Side-chain replacements in a minibinder against Holliday junction resolvase

A threonine on an accessible strand of Holliday junction resolvase lay at the heart of the binding site, offering hydrogen bonds beside a hydrophobic patch. All structures and binding effects described here were inferred by computation rather than measured.

Target sequence: MSINSRNKGAAFERQIAKALIEDLNLKNPVKRILEQTRTKELPDLMLGTWCIECKAYGTGAEPRPDWWDQVLTSSNQHNLKPALVYKFNNRPIKVRILASSLNKDIKNDLVTVDLLWPDFIQIILELFQEDIELHEQTYQV

Starting minibinder: QVEPVTVSFDSLMSAKAFAESFNAIREALRNARDGASSEEDKKAYEEIEEDVVKLFAKLGKLRERRLELLAARQ

Here is the predicted structure of the unmutated complex.
């Protein structure tokens, strides 16, 4: 593992945190959960009840299965909704979420959907205002 | 041995991509069901197909809502 790979990951987390604030018009910051405090497999970022994992990589187009397994494990342990935000060079930012997050009648976690970042943001604004409100209510100091 | 299914879009606004993705995934799931050796796996593939139908119904409603909002802005 190179230092550039670690720096690229941390920079991407900061980029996504900023993008959430800007695109959702949040009043409070989206804080990164530091590696030292992840003793309970907490995600990189949280927004209300969304468990958000960020992966930046150079070559490729498809996320690795273990990236999704990581966020699914973390979200299940904390009863949160998983979101894998990923970026490959020269490709748009995309987000993988569970189909069950979009439709409560879906009961398993075997069906997922990958969306472009703007579509994910629009879904949050249209369907998940409660998570924005929770973020603004519980974020203090 | 039921495999996870991921639906991927370059844009929710593409009606062609929406229809093609829906048909292809359902056909693949039906083929997987027909090829499964256990009743338990056959039932699992049927349940996944039902969930795919529910997912696409929700995505379709979101797409329609977005088209309405765009039309209202004009």
């Amino acid at each position: 593992m190179s230092i550039n790979s670690r720096n690229k990951g941390a920079a991407f987390e900061r980029q996504i945190a900023k993008a959430l604030i800007e695109d959702l018009n949040l009043k409070n910051p989206v804080k990164r959960i530091l590696e030292q405090t992840r003793t309970k497999e907490l995600p990189d970022l949280m927004l209300g009840t969304w468990c958000i994992e960020c992966k930046a990589y150079g070559t490729g187009a498809e996320p690795r299965p273990d990236w999704w397994d990581q966020v699914l494990t973390s979200s299940n342990q904390h009863n949160l909704k998983p979101a894998l935000v990923y970026k490959f060079n020269n490709r748009p930012i995309k987000v993988r979420i569970l189909a069950s997050s979009l439709n409560k009648d879906i009961k398993n976690d075997l069906v997922t959907v990958d969306l472009l970042w703007p579509d994910f943001i629009q879904i949050i604004l249209e369907l998940f205002q409660e998570d924005i409100e929770l973020h603004e209510q519980t974020y203090q100091v | 041995q039921v495999e996870p299914v991921t639906v991927s879009f370059d844009s929710l606004m593409s009606a062609k991509a929406f229809a093609e993705s829906f048909n292809a995934i359902r056909e693949a799931l039906r083929n997987a069901r027909d090829g499964a050796s256990s009743e338990e796996d056959k039932k699992a593939y049927e349940e996944i197909e039902e969930d795919v139908v529910k997912l696409f119904a929700k995505l379709g409603k979101l797409r329609e809502r977005r088209l309405e909002l765009l039309a209202a802005r004009q």

The binder's first strand paired its backbone, through Val5, Val7 and Phe9, with target Leu110, Thr112 and Asp114. Its second helix, from Ile48 to Arg66, lay across the neighbouring target loop and helices.

Weaker binding was computed for V52L. In the second helix, binder Val52 had rested against target Val111, whereas leucine hardly reached it. The longer, differently branched side chain presumably fitted this spot less well, and the starting design was retained.

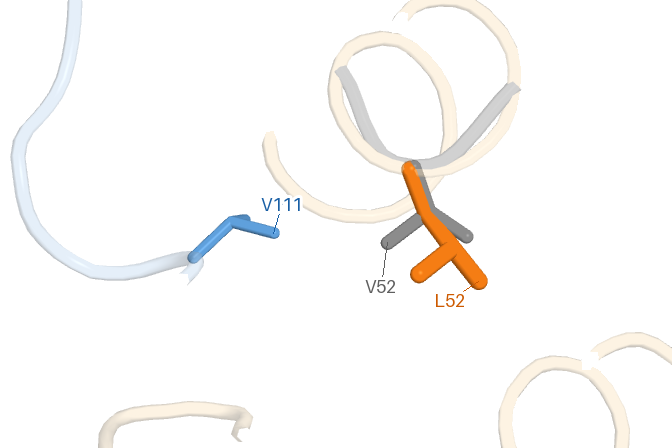
V52L beside target Val111, with the old side chain in gray, the new one in orange and the target in blue. Only one of the repeated predictions is pictured each time, with dashes for its possible hydrogen bonds; the description keeps to bonds found in a majority of the models.

Incorporating D10S+K54H was predicted to reduce affinity. Binder His54 still lay against target Asp105 and Ile106 but lacked the lysine's hydrogen bond to the Asp105 backbone, perhaps through shorter reach. Loop position 10 remained peripheral, while binder Ser8 lost its hydrogen bond to target Lys94. Neither replacement could be blamed alone.

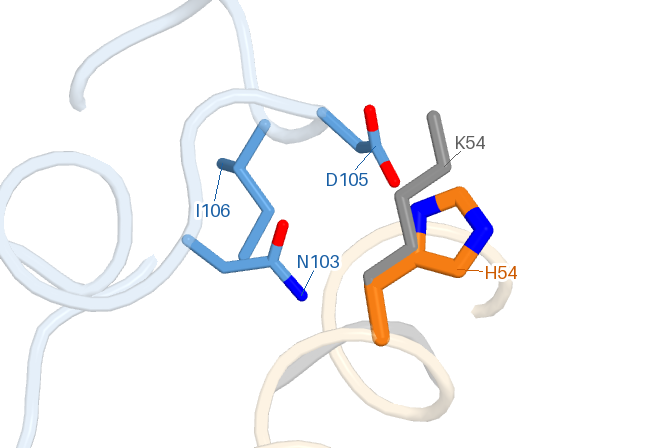
K54H with target Asn103, Asp105 and Ile106.

Applied to this binder, D51H+L55K was predicted to be strongly detrimental. Binder Asp51 had contacted target Ile106 and hydrogen-bonded to Asn108, and binder Leu55 had covered target Ala99 and Val113. The candidate could not be placed reliably, so the cost of burying a lysine among nonpolar residues was only one possible explanation.

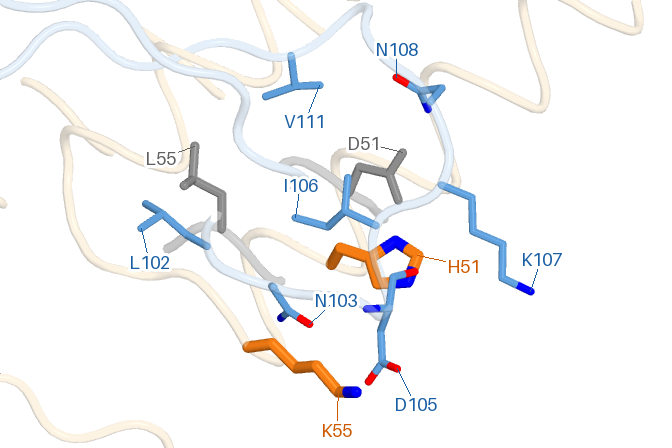
D51H+L55K laid onto the earlier pose, with target residues including Leu102, Ile106, Asn108 and Val111.

The modelled complex bearing S37T+K58A was about as tight as that of the best design so far, which stayed unchanged. Binder position 37 had no persistent target contact. Ala58 kept the lysine's contact with target Leu102 but lost Leu127, while binder Leu59 joined in against Leu102, possibly compensating.

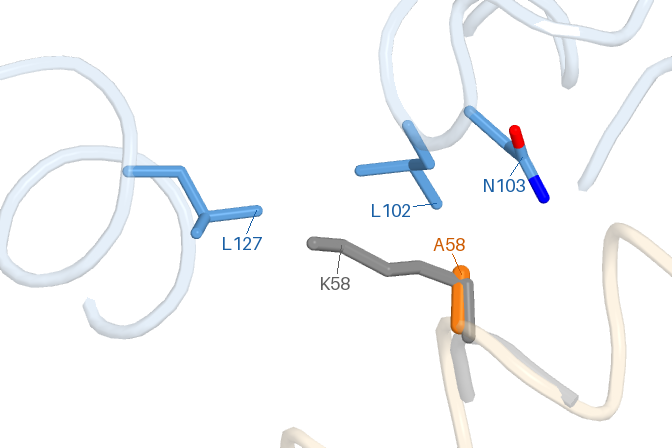
K58A with target Leu102, Asn103 and Leu127.

Against the same reference, K54N+K58I was predicted to be far worse. The binder shifted, neither new residue stayed in contact, and binder Pro4 and Ile48 left target Leu110. New contacts from binder Thr6 and Leu12 apparently did not make up for this. Both candidates lacking Lys54 had now fared poorly, although neither isolated its role.

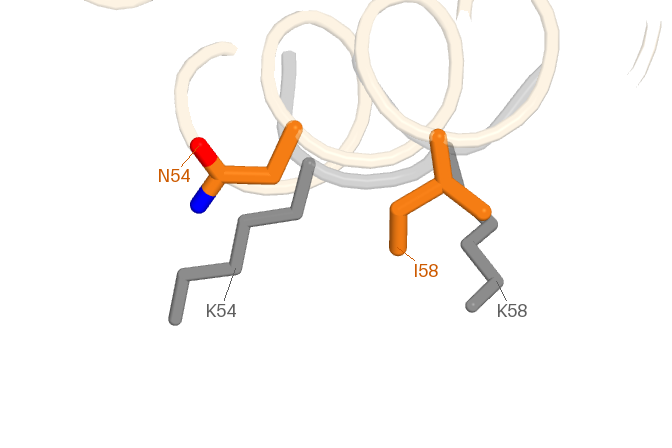
K54N+K58I, with the old binder laid onto the new pose and no target residue near enough to draw.

Much weaker binding was computed for D10F+L55Y, and no dependable arrangement of the complex emerged. Binder Asp10 had only grazed target Leu116, whereas Leu55 had sat against target Ala99 and Val113. Crowding by the larger, more polar tyrosine was therefore a plausible but unproven cause.

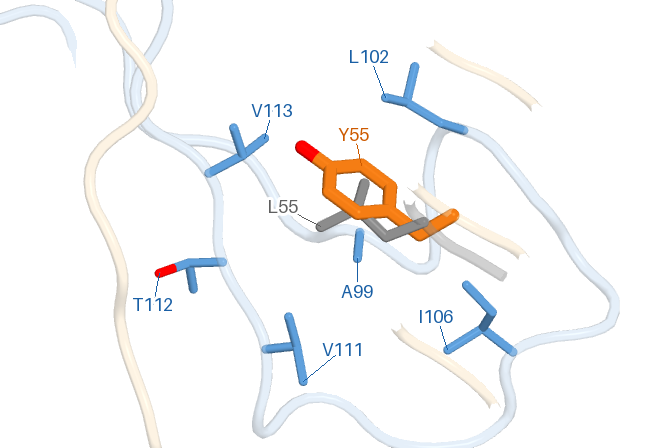
L55Y with target residues including Ala99, Leu102, Val111 and Val113.

Incorporating R65G+R66P was expected to leave affinity essentially unaltered, and the pair was not kept. Binder Arg65 had no lasting contact to lose. Pro66 gave up the arginine's salt bridge with target Asp119 and touched Glu126, while binder Asp10 gained a salt bridge with target Lys94. Glycine and proline usually destabilise helices, but their position near the chain's end may have limited the cost.

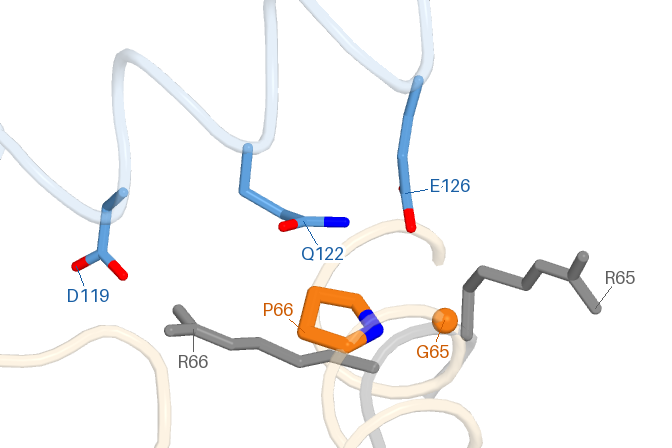
R65G+R66P with target Asp119, Gln122 and Glu126.

P4T+V5T was predicted to be neutral for binding and was not carried forward. Binder Thr4 lay against target Leu110 as proline had, and Thr5 preserved the backbone pairing with target Leu110 and Thr112. Those bonds require no particular side chain, and threonine, like valine, suits a strand.

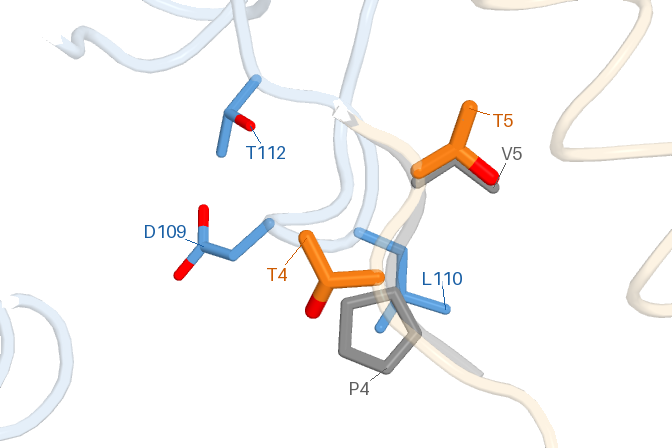
P4T+V5T with target Asp109, Leu110 and Thr112.

The complex bearing D51R was predicted to be far looser than that of the best design so far. The model offered no trustworthy placement from which to read new contacts. This single replacement nevertheless marked binder position 51 as sensitive: a long, positive side chain probably could not reproduce the short aspartate's fit against target Ile106 and Asn108.

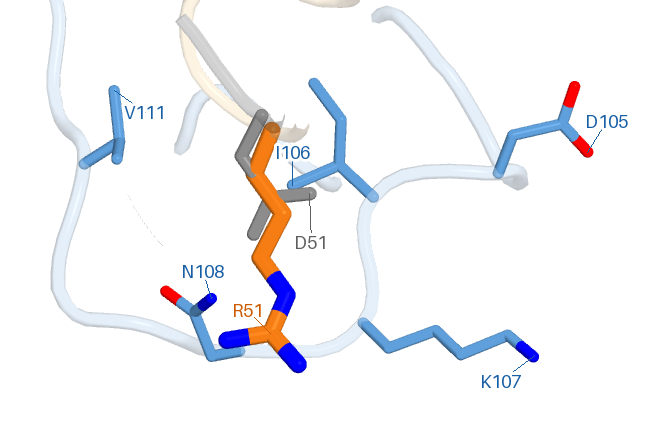
D51R laid onto the earlier pose, with target Asp105, Ile106, Lys107, Asn108 and Val111.

Compared with the starting design, V5L+L62V was computed to be equivalent and was set aside. Binder Leu5 maintained the strand pairing. In the helix, Val62 kept the leucine's contact with target Leu127 but exchanged Ile123 for Glu126, suggesting some latitude for aliphatic side chains there.

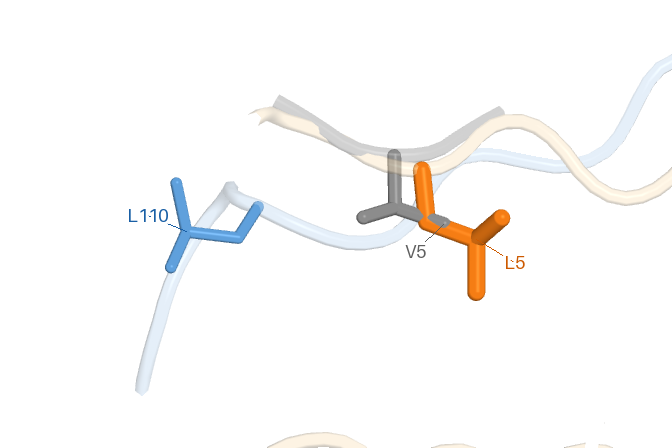
V5L beside target Leu110.

Essentially unaltered binding was computed for R65Q. Neither arginine nor glutamine engaged the target consistently from this helical position, which probably explained why removing the charge mattered little. Binder Arg65 remained.

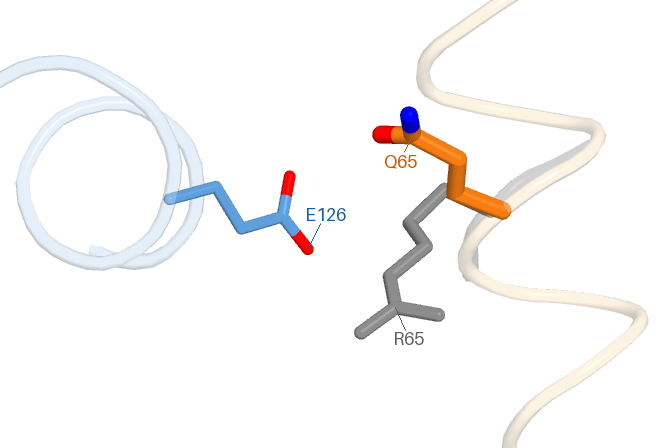
R65Q near target Glu126.

Incorporating V2A+D10L was not expected to change affinity appreciably, and neither replacement was adopted. Before and after, these binder loop positions only brushed target Leu110 and Leu116, respectively. The hydrogen bond from binder Ser8 to target Lys94 disappeared without evident penalty, suggesting that it was dispensable.

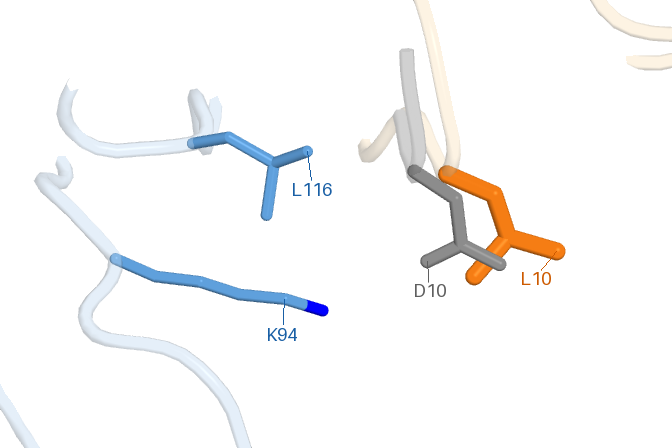
D10L with target Lys94 and Leu116.

Applied to the same binder loop, L12I was predicted to be neutral. Isoleucine kept the leucine's contact with target Asp119 and added a backbone hydrogen bond to it. Such a bond may gain little when it merely replaces one with water, and binder Leu12 stayed.

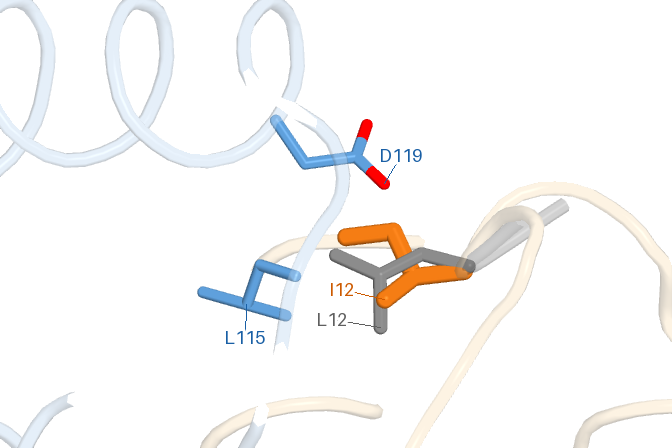
L12I with target Leu115 and Asp119.

The modelled complex bearing D10M+D51E was looser than that of the best design so far. Binder Met10 remained marginal. Glu51 still touched target Ile106 but lost the hydrogen bond to Asn108, and binder Leu55 parted from target Val113. Because glutamate preserves the charge, side-chain length may have mattered at position 51, although D10M could have contributed.

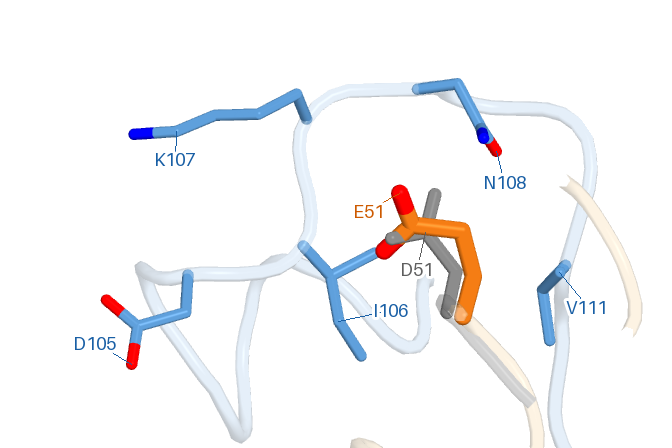
D51E with target residues including Ile106, Asn108 and Val111.

Set against the starting design, S11G+L62I was predicted to bind better and became the best design so far. Binder Gly11, like serine, only skimmed target Leu116 and Asp119, and Ile62 met target Ile123 and Leu127 as leucine had. Binder Asp10 gained a salt bridge with target Lys94, but that had also appeared in a neutral candidate. The contacts thus did not explain the gain, and neither replacement could be credited alone.

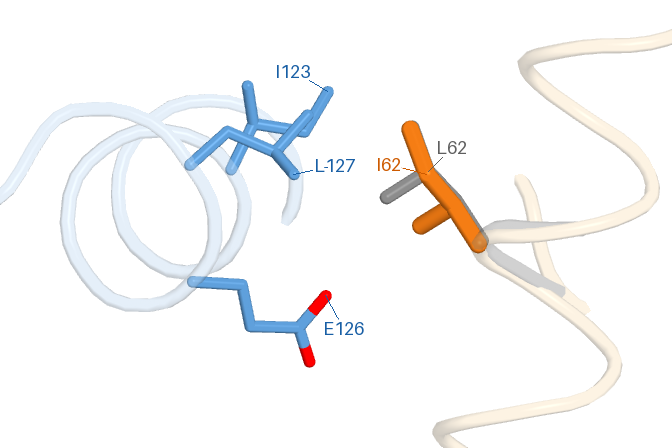
L62I with target Ile123, Glu126 and Leu127.

Tighter binding was computed for I48Q on this new background, and it was kept. Binder Ile48 had leaned on target Leu110, whereas glutamine hydrogen-bonded to that residue's backbone, which a hydrocarbon side chain cannot do. Binder Val5, Val7 and Phe9 gained contacts with target Val111, Val113 and Leu115, respectively. Phe9 left target Val113, and both it and Ser8 lost hydrogen bonds to target Lys94. The new polar anchor may have helped the strand settle more closely.

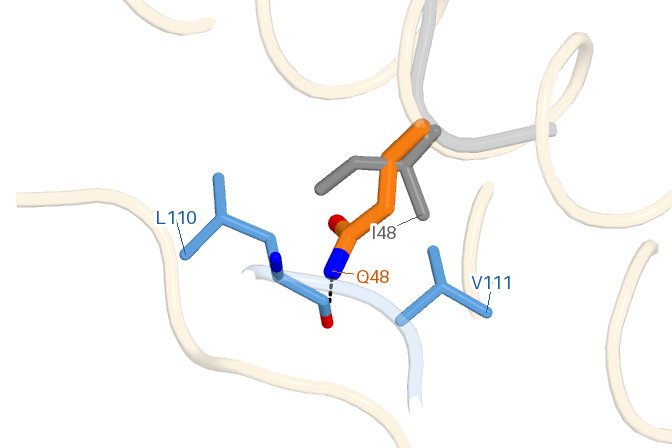
I48Q with target Leu110 and Val111.

The best design overall carried S11G+I48Q+L62I. It was predicted to bind far better than the start, and its interface was modelled with confidence.

Final sequence: QVEPVTVSFDGLMSAKAFAESFNAIREALRNARDGASSEEDKKAYEEQEEDVVKLFAKLGKIRERRLELLAARQ

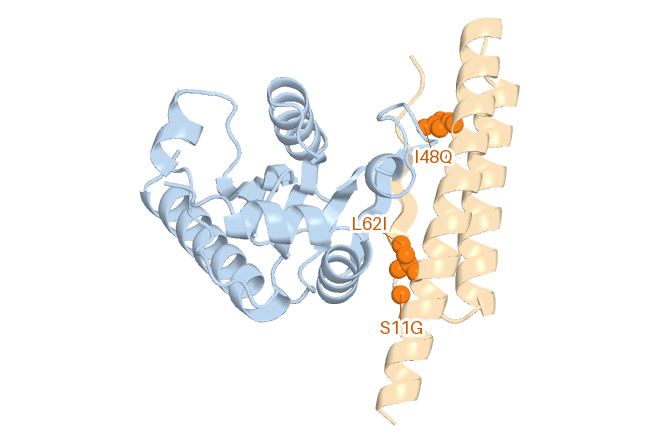
The final complex, with the target in pale blue, the binder in pale orange and the side chains changed by S11G+I48Q+L62I as orange spheres.

Taken together, the predictions favoured a binder strand paired with target Leu110, Thr112 and Asp114, with valine, threonine or leucine tolerated at binder position 5. Along the helix, they favoured polar side chains matched to the target loop: Gln48 for the Leu110 backbone, a short Asp51 for Asn108 and, less certainly, a long Lys54 for the Asp105 backbone. The hydrophobic patch was best served by aliphatic residues, with binder Val52 on target Val111, Leu55 on Ala99, and Ile62 on Leu102, Ile123 and Leu127.

Binder Arg65 and Arg66 formed salt bridges with target Glu126 and Asp119 in the final model, although both had been replaceable in the starting design. The changes to avoid, according to the predictions, were leucine at binder position 52 and arginine at 51. Evidence from paired replacements also argued against other longer residues at 51, the loss of Lys54, and a charged or aromatic side chain at 55.